The target is a bacterial phosphoribosylpyrophosphate synthetase, possibly just one domain of it: MGKYTSLSEAINDLTKKGYTYNFNMKEEFIECAEQNCQLQPDEFNIDEKHRFQEMSDVDNESVLYAISSKDGKIKGLLVNAYGIYADYASFKLVQKLNRPER

The starting binder is a nanobody: QVQLVQSGGGLVQAGGSLRLSCAASVRLSSIIYMGWYRQAPGKQRELVADIFKDGVTNYADSGKGRFTISRDNAKNTVYLQMNRLKPEDTAVYYCHAMIVNGRDPNAWGQGTQVTVSS

Backbone model:
């Protein structure tokens, strides 16, 4: 039970709050095509984290991250299907994404 | 890998219309939302319009009232109808999709040039 009832609702609301960039996750960093940017784990904050179940199949879980760069120039969203990132992300990046917000 | 193949675009006189199309390699039911961005020389890529899986649409102020985003689920295609085009609308237009499946949830089309002559 989160603040949002659906991933679409969350994306729409967070975009209105200024999270307008779209991140993809790479092995050691996140990146966005809009600014051709790459952010290492130490270069961004996770402002919000929301978990959703998209289908009756429990394997279709999604996690939405609202992320801001530490230099203040970029705010954006990262969606990761299937819950954990062990298949393709470095330990440092996975640890960053799994930490509770502070 | 999800592919987005764009079509449409080109040169048009001010006041004219164009329709951009973006065909996805997957069913649109797998896509959280799709949208159109544009990038003029020397500027950041900016959102023009988007449409969510549930049908909610949003428009940037620059095209509000002139641009309409729509989709055809049977063809796996999203359209941007652009009316009353202005020279300021000249840019490369990119289709974007956010997908829940896979490693890279954001896919981008190849870009299409729209040029509006005065």
């Amino acid at each position: 039970m989160g603040k949002y009832t659906s991933l679409s609702e969350a994306i729409n609301d967070l975009t209105k709050k200024g999270y307008t960039y779209n991140f993809n996750m790479k092995e050691e960093f996140i990146e966005c095509a809009e600014q051709n940017c790459q952010l290492q784990p130490d270069e961004f904050n996770i402002d919000e984290k929301h978990r959703f179940q998209e289908m009756s199949d429990v394997d279709n879980e999604s996690v939405l991250y609202a992320i801001s760069s530490k230099d203040g120039k970029i705010k954006g969203l990262l969606v990761n299907a299937y819950g954990i990132y062990a298949d393709y992300a470095s330990f440092k990046l996975v640890q960053k994404l799994n930490r509770p917000e502070r | 890998q999800v592919q987005l193949v764009q079509s449409g675009g080109g040169l048009v006189q001010a006041g004219g219309s164009l329709r951009l199309s973006c065909a996805a390699s997957v069913r649109l039911s797998s896509i959280i939302y799709m949208g159109w961005y544009r990038q003029a020389p020397g500027k950041q890529r900016e959102l023009v319009a988007d449409i969510f899986k549930d049908g909610v649409t949003n428009y940037a102020d620059s095209g509000k009232g002139r641009f309409t985003i729509s989709r055809d689920n049977a063809k796996n295609t999203v359209y941007l109808q652009m009316n009353r085009l202005k020279p300021e609308d000249t840019a490369v237009y990119y289709c974007h999709a956010m997908i829940v499946n896979g490693r890279d949830p954001n896919a981008w089309g190849q870009g299409t040039q729209v040029t509006v002559s005065s």

The site takes in a target helix running from Leu7 to Lys16, a loop from Thr20 to Lys26, and nearby residues including Glu34, Val79 and Tyr88. The binder meets it with its three variable loops (CDR1, CDR2 and CDR3) and part of its framework. Residues are numbered sequentially along each chain, not by an antibody scheme, and every replacement is in the binder.

Structures and outcomes alike are computed, not measured: changes in binding reflect how a structure prediction model rates each variant's interface.

## Round 1: Phe52Glu

Phe52 in CDR2 rests against Ser8, Ile11 and Asn12 of the target helix. What happens when glutamate takes its place?

The variant scores below the starting design and is dropped. The model cannot place it reliably on the target. A charged carboxylate is probably a poor substitute for a nonpolar group beside the target's Ile11.

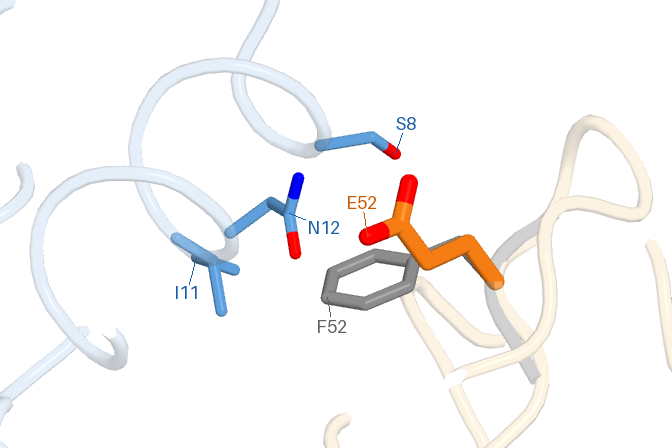
Phe52Glu laid onto the earlier pose by target Ser8, Ile11 and Asn12, with the old side chain gray, the new one orange and target residues blue. Dashes in these pictures mark polar contacts in a single prediction; some don't hold up in repeat predictions, and the text doesn't count them.

## Round 2: Met98Asn

Met98 in CDR3 lies against target Ile11 and Val79. How does asparagine fare there?

It scores below the starting design, which stays. No dependable pose emerges. The likely reason is that a short, polar amide covers these two hydrophobic residues less well than methionine does.

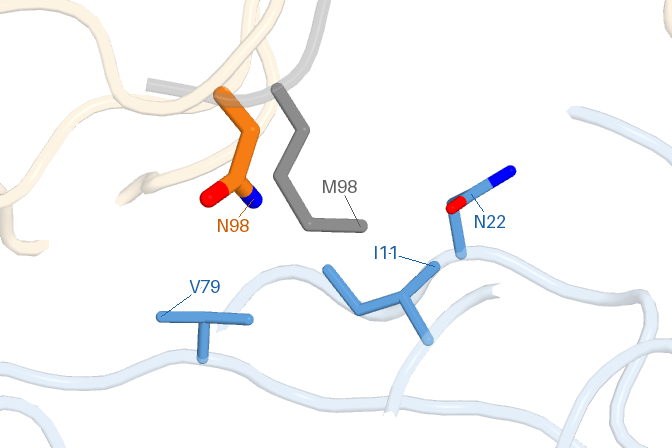
Met98Asn with target Ile11, Asn22 and Val79.

## Round 3: Asn58Asp/Asn106Ser

Asn58 in CDR2 hydrogen-bonds to target Asn12. Asn106 in CDR3 touches target Asn22 and hydrogen-bonds to Asn24 and the backbone of Phe23. What comes of replacing both?

The pair scores below the starting design and is discarded, with its placement uncertain. Aspartate lacks asparagine's side-chain hydrogen donor, and serine may be too short to reach the target loop. Either could be responsible.

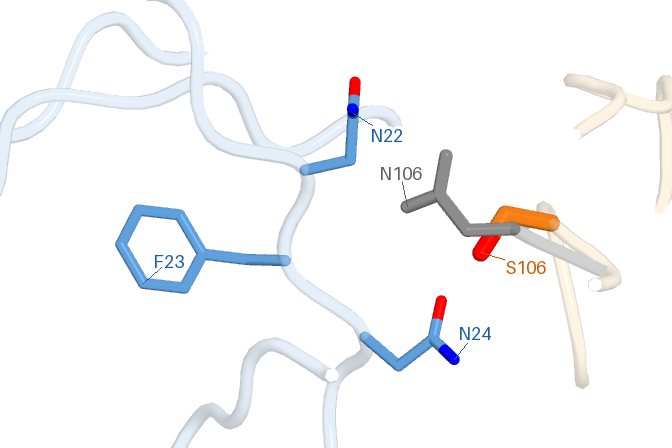
Asn106Ser laid onto the earlier pose beside target Asn22, Phe23 and Asn24.

## Round 4: Gly102Leu

Gly102 in CDR3 has no consistent contact with the target. What does adding a leucine side chain do?

The variant scores about level with the starting design and is not kept. Its pose is too uncertain to show whether leucine finds a partner.

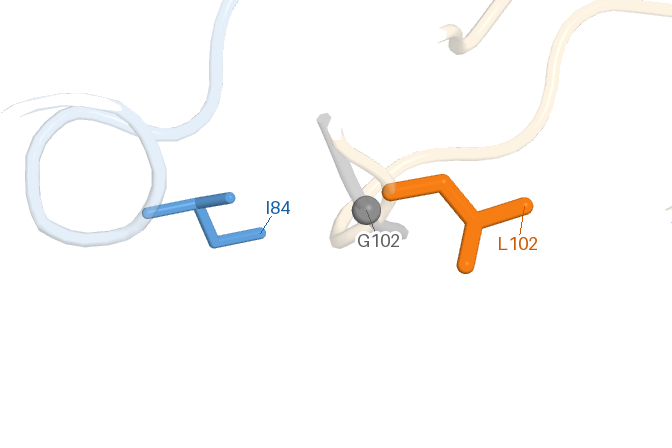
Gly102Leu near target Ile84.

## Round 5: Asp50Tyr/Lys53Asp

In CDR2, Asp50 makes no lasting target contact, while Lys53 only grazes target Ser8. How do tyrosine and aspartate compare?

Together they score above the starting design, and this becomes the best design so far. Asp53 hydrogen-bonds to target Ser8, though Tyr50 has no regular partner. Binder Tyr37 gains contact with target Glu34 and a hydrogen bond to the Thr20 backbone. Binder Asn58 trades target Asn12 for Lys16, and binder Pro105 leaves target Asn24 and Val79. The bond to Ser8 may help, but the credit cannot be divided between the replacements.

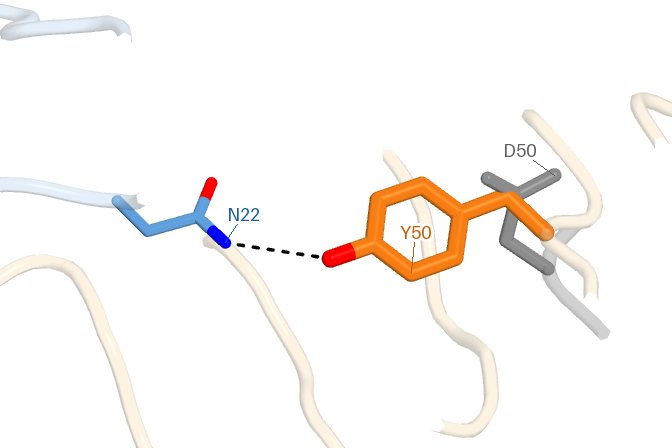
Asp50Tyr with target Asn22.

## Round 6: Asn101Glu

Asn101 in CDR3 just brushes target Tyr82. Does a negative charge here matter?

The variant scores on a par with the best design so far, which is retained. Glu101 finds no stable contact, suggesting a peripheral position. Elsewhere, binder Asn58 regains its bond to target Asn12, and binder Tyr37 loses touch with target Glu34.

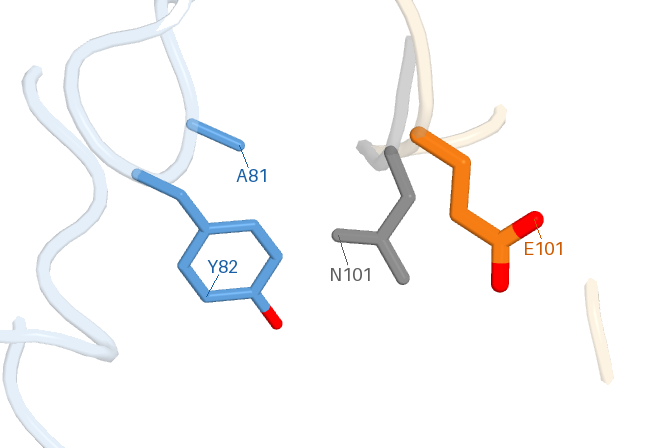
Asn101Glu beside target Ala81 and Tyr82.

## Round 7: Phe52Leu

Binder Phe52 still sits against target Ser8, Ile11 and Asn12. What if it becomes leucine?

This scores far above the best design so far and takes its place. Leu52 itself touches only target Asn12, but binder Tyr50 now lies against that residue and hydrogen-bonds to its backbone, and binder Pro105 returns to target Val79. A smaller side chain that stays nonpolar, unlike the glutamate of round 1, probably lets Tyr50 settle onto the helix.

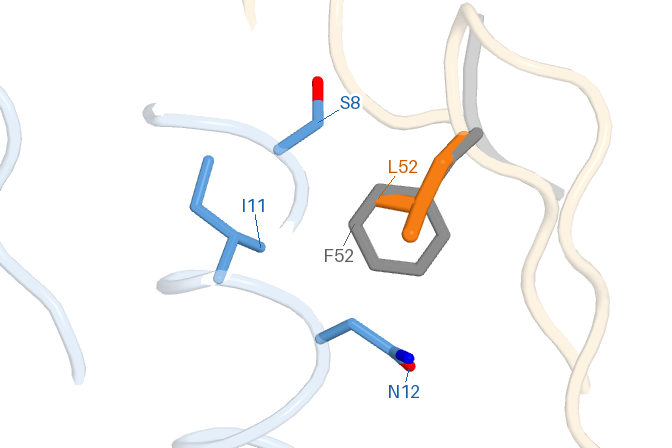
Phe52Leu against target Ser8, Ile11 and Asn12.

## Round 8: Asp104Glu

Asp104 in CDR3 touches target Asn24 and forms a salt bridge with Lys26. What is the effect of a longer acid?

The score hardly moves, so Asp104 stays. Glu104 keeps the same contacts, although binder Tyr50 fits less closely against target Asn12. The flexible target lysine can presumably meet either acid.

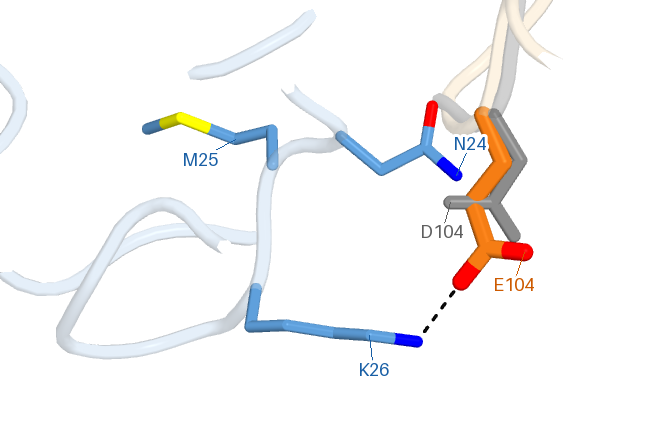
Asp104Glu with target Asn24, Met25 and Lys26.

## Round 9: Tyr50Asp/Val100Ala

Binder Tyr50 now lies along target Asn12 and Thr15, hydrogen-bonding to the side chain and backbone of Asn12. Val100 in CDR3 touches target Val79. How does the design respond to the original aspartate at 50 and an alanine at 100?

It scores far below the best design so far, and both replacements are rejected. The model finds no convincing arrangement. Each removes contact surface, and aspartate also adds charge beside the helix, so either may contribute.

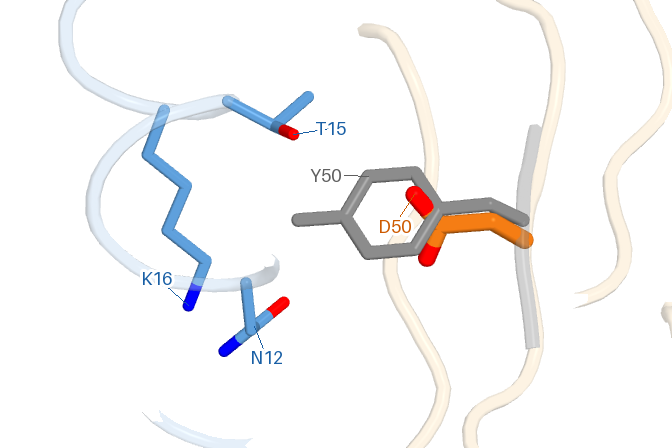
Tyr50Asp by target Asn12, Thr15 and Lys16.

## Round 10: Met98Phe/Val100Trp

Binder Met98 and Val100 both contact target Val79. What do aromatic rings do at these positions?

The variant scores far below the best design so far and is set aside. Phe98 touches target Ile11 and Val79, while Trp100 reaches Leu7, Ser62 and Tyr82. However, binder Ile32 loses target Ile11, binder Asp104 loses target Asn24, and binder Pro105 loses target Val79. The combined bulk seems to push neighbouring residues out of place.

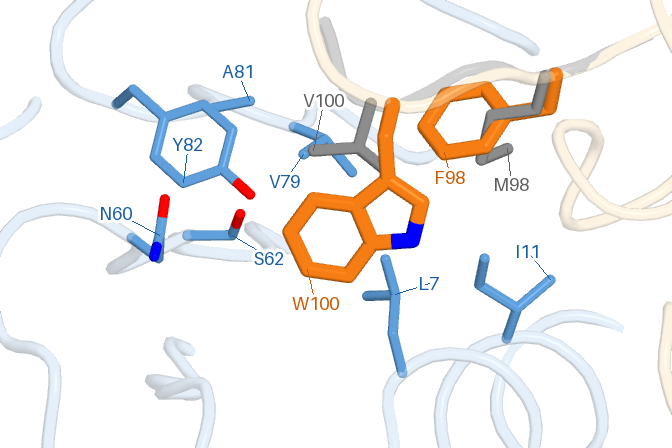
Met98Phe/Val100Trp among target Leu7, Ile11, Ser62, Val79 and Tyr82.

## Round 11: Tyr50Leu

Binder Tyr50 covers target Asn12 and Thr15 and hydrogen-bonds to Asn12. How does leucine compare?

Leucine scores below tyrosine, which remains. Leu50 holds only target Thr15. Binder Leu52 gains target Ser8 and Ile11 as binder Ile32 loses them, binder Tyr33 bonds to target Asn22, and binder Pro105 slips off target Val79. Leucine has no hydroxyl, so the missing bonds to Asn12 are a likely cause.

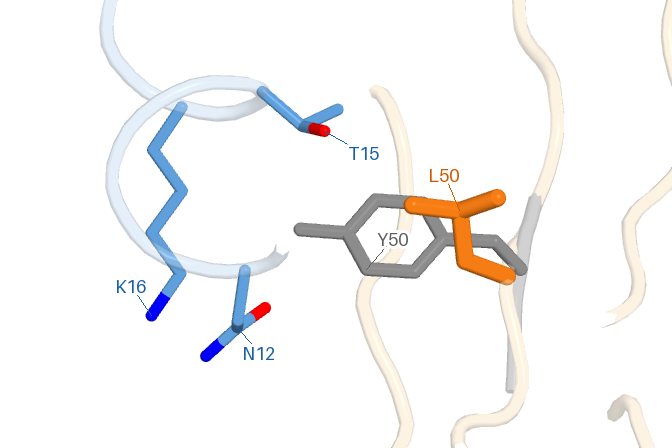
Tyr50Leu next to target Asn12, Thr15 and Lys16.

## Round 12: Tyr33Asp

Tyr33 in CDR1 leans on target Ile11. What happens with aspartate there?

The design scores far below the best so far and goes no further. Its position on the target is unresolved. Placing a carboxylate against isoleucine probably strips water from the charge without offering it a partner.

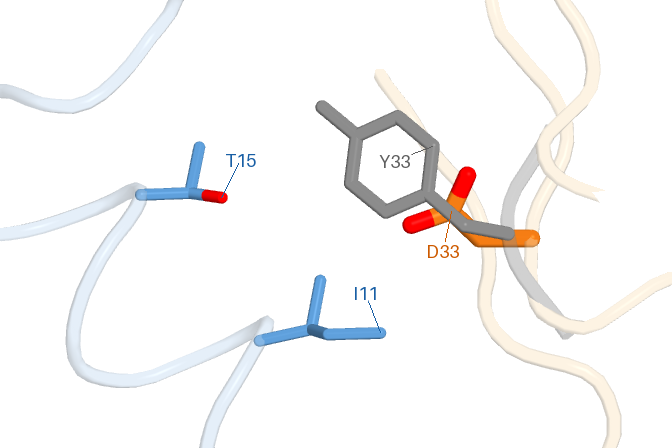
Tyr33Asp laid onto the earlier pose near target Ile11 and Thr15.

## Round 13: Ile32Met/Met98Arg

Ile32 in CDR1 nestles against target Leu7, Ser8 and Ile11, and binder Met98 meets target Val79. How do methionine and arginine fare?

They score far below the best design so far, yield no trustworthy pose, and are dropped. Arginine's charge may be unwelcome on this hydrophobic patch, but losing the branched shape of Ile32 could matter too.

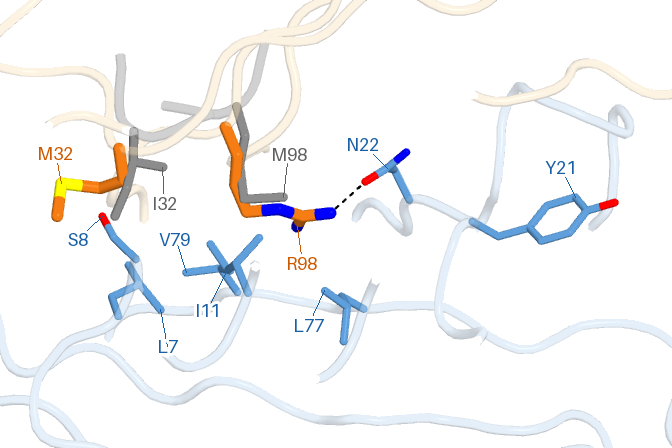
Ile32Met/Met98Arg with target Leu7, Ser8, Ile11 and Val79.

## Round 14: Met98Ile/Arg103Phe

In CDR3, Met98 touches target Val79 and Arg103 lies against target Tyr88. What follows when they become isoleucine and phenylalanine?

The pair scores about the same as the best design so far and is not adopted. Ile98 contacts target Ile11, Phe103 only skims target Ile84 and Tyr85, and binder Ile32 loses target Ser8. A medium-sized hydrophobic residue seems acceptable at 98, though opposing effects could be cancelling.

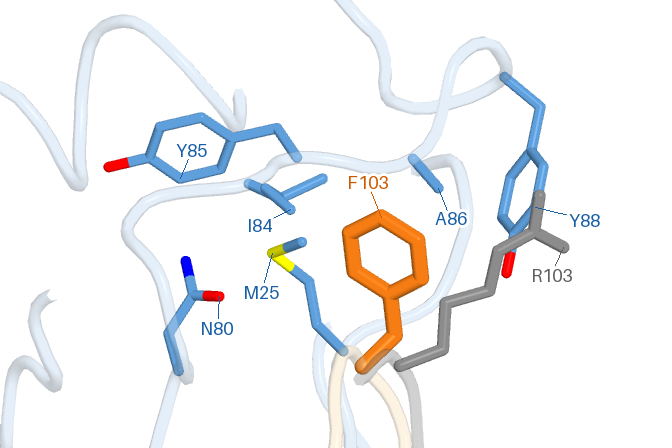
Arg103Phe near target Ile84, Tyr85 and Tyr88.

## Round 15: Arg103Lys

Binder Arg103 rests on target Tyr88. Does it matter which basic residue sits here?

Lysine scores roughly level with arginine, and Arg103 is retained. Lys103 also meets target Tyr88, probably because either long, positively charged side chain can lie along an aromatic ring.

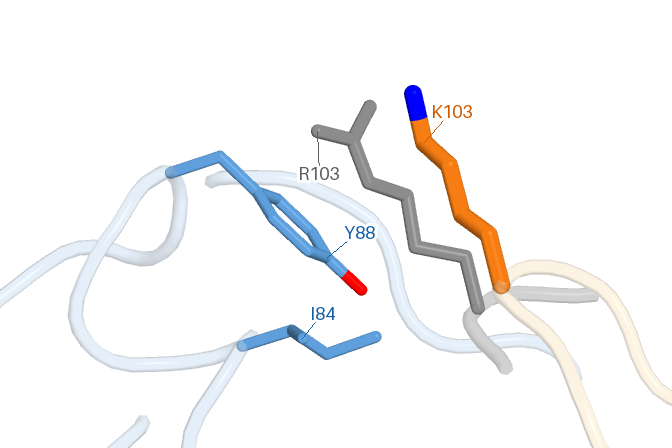
Arg103Lys with target Ile84 and Tyr88.

## Round 16: Gly102Tyr/Asn106Gly

Binder Gly102 is now in slight contact with target Asn80 and Ile84. Binder Asn106 still touches target Asn22 and bonds to Asn24 and the Phe23 backbone. What results from adding a side chain at 102 and removing one at 106?

The result scores far below the best design so far and is discarded. Tyr102 reaches target Ala81 and binder Leu52 gains target Ser8, but Gly106 keeps only its backbone bond to target Asn24. Binder Arg103 loses target Tyr88, and binder Asp104 loses target Asn24 and the salt bridge to Lys26. CDR3 appears to shift, whether from the missing asparagine, the added ring or both.

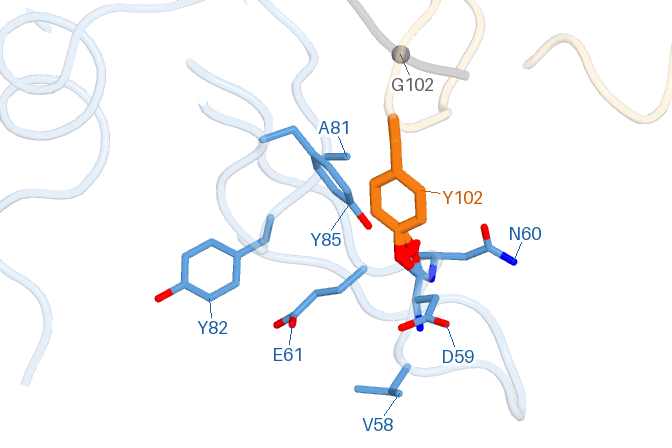
Gly102Tyr near target Asn60, Ala81, Tyr82 and Tyr85.

## Round 17: Ile32Tyr

Binder Ile32 contacts target Leu7, Ser8 and Ile11. How does a larger side chain with a hydroxyl do?

Tyrosine scores far below isoleucine, so Ile32 stays. Tyr32 keeps target Leu7 and hydrogen-bonds to target Glu54, but gives up Ser8 and Ile11. Binder Tyr50 also loses its close fit and backbone bond to target Asn12. The ring probably disturbs the seating on the helix by more than the new bond repays.

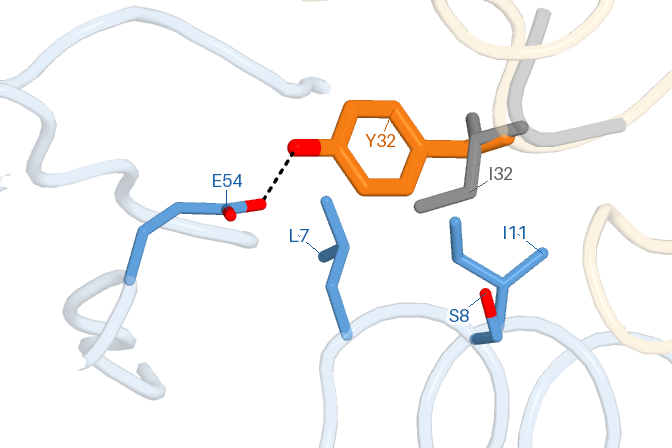
Ile32Tyr with target Leu7, Ser8, Ile11 and Glu54.

## Round 18: Tyr33Val

Binder Tyr33 sits against target Ile11. What does valine do in its place?

It scores above the best design so far and is carried forward. Val33 makes only light contact with target Ile11, while binder Leu52 gains target Ser8. Valine is small but, unlike the aspartate of round 12, nonpolar, so it may relieve crowding without burying a charge.

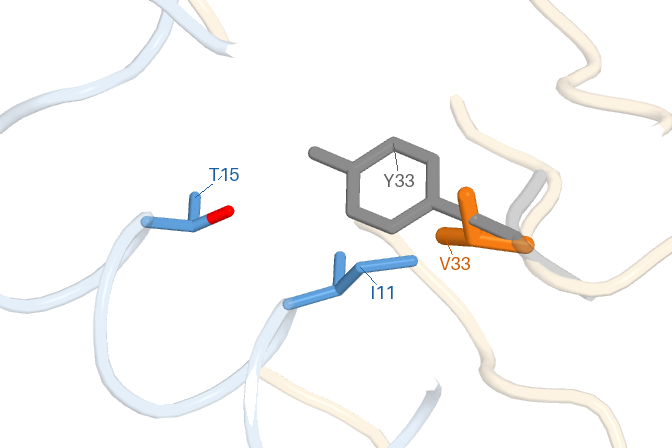
Tyr33Val beside target Ile11 and Thr15.

## What the predictions favor

The best design overall carries Tyr33Val/Asp50Tyr/Phe52Leu/Lys53Asp and scores far above the start, with a moderately confident predicted interface.

Its sequence is: QVQLVQSGGGLVQAGGSLRLSCAASVRLSSIIVMGWYRQAPGKQRELVAYILDDGVTNYADSGKGRFTISRDNAKNTVYLQMNRLKPEDTAVYYCHAMIVNGRDPNAWGQGTQVTVSS

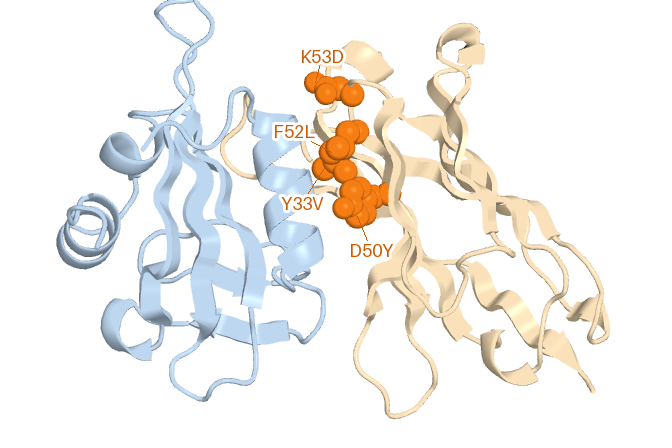
The final complex, with the target pale blue, the binder pale orange and side chains that differ from the start as orange spheres.

Along the target helix, the predictions favor compact nonpolar side chains on the binder: isoleucine at 32, valine at 33 and leucine at 52. These score above aromatic rings at the same positions, and acids at 33 or 52 do poorly. The ring that suits this surface is binder Tyr50, which covers target Asn12 and Thr15 and hydrogen-bonds to Asn12. Binder Asp53 bonds to target Ser8, though it is never tested alone.

The target's Ile11 and Val79 patch appears to want moderate hydrophobic bulk, supplied by binder Met98, Val100 and Pro105. Variants with a polar or charged residue at 98, or with rings at both 98 and 100, score lower.

The target loop from Asn22 to Lys26 takes polar partners: binder Asn106 for hydrogen bonds, replaced only in pairs that score lower, and either acid at 104 for the salt bridge. Binder positions 101 and 103 tolerate the replacements tried. Framework residues Tyr37, Gln44, Arg45, Leu47 and Trp108 complete the interface around target Thr20 to Asn22 and Ala33 to Gln35, but remain untested.

Overall, the predictions favor side chains that let their neighbours sit well, and disfavor charge against the hydrophobic patch or bulk that gains a contact by displacing others.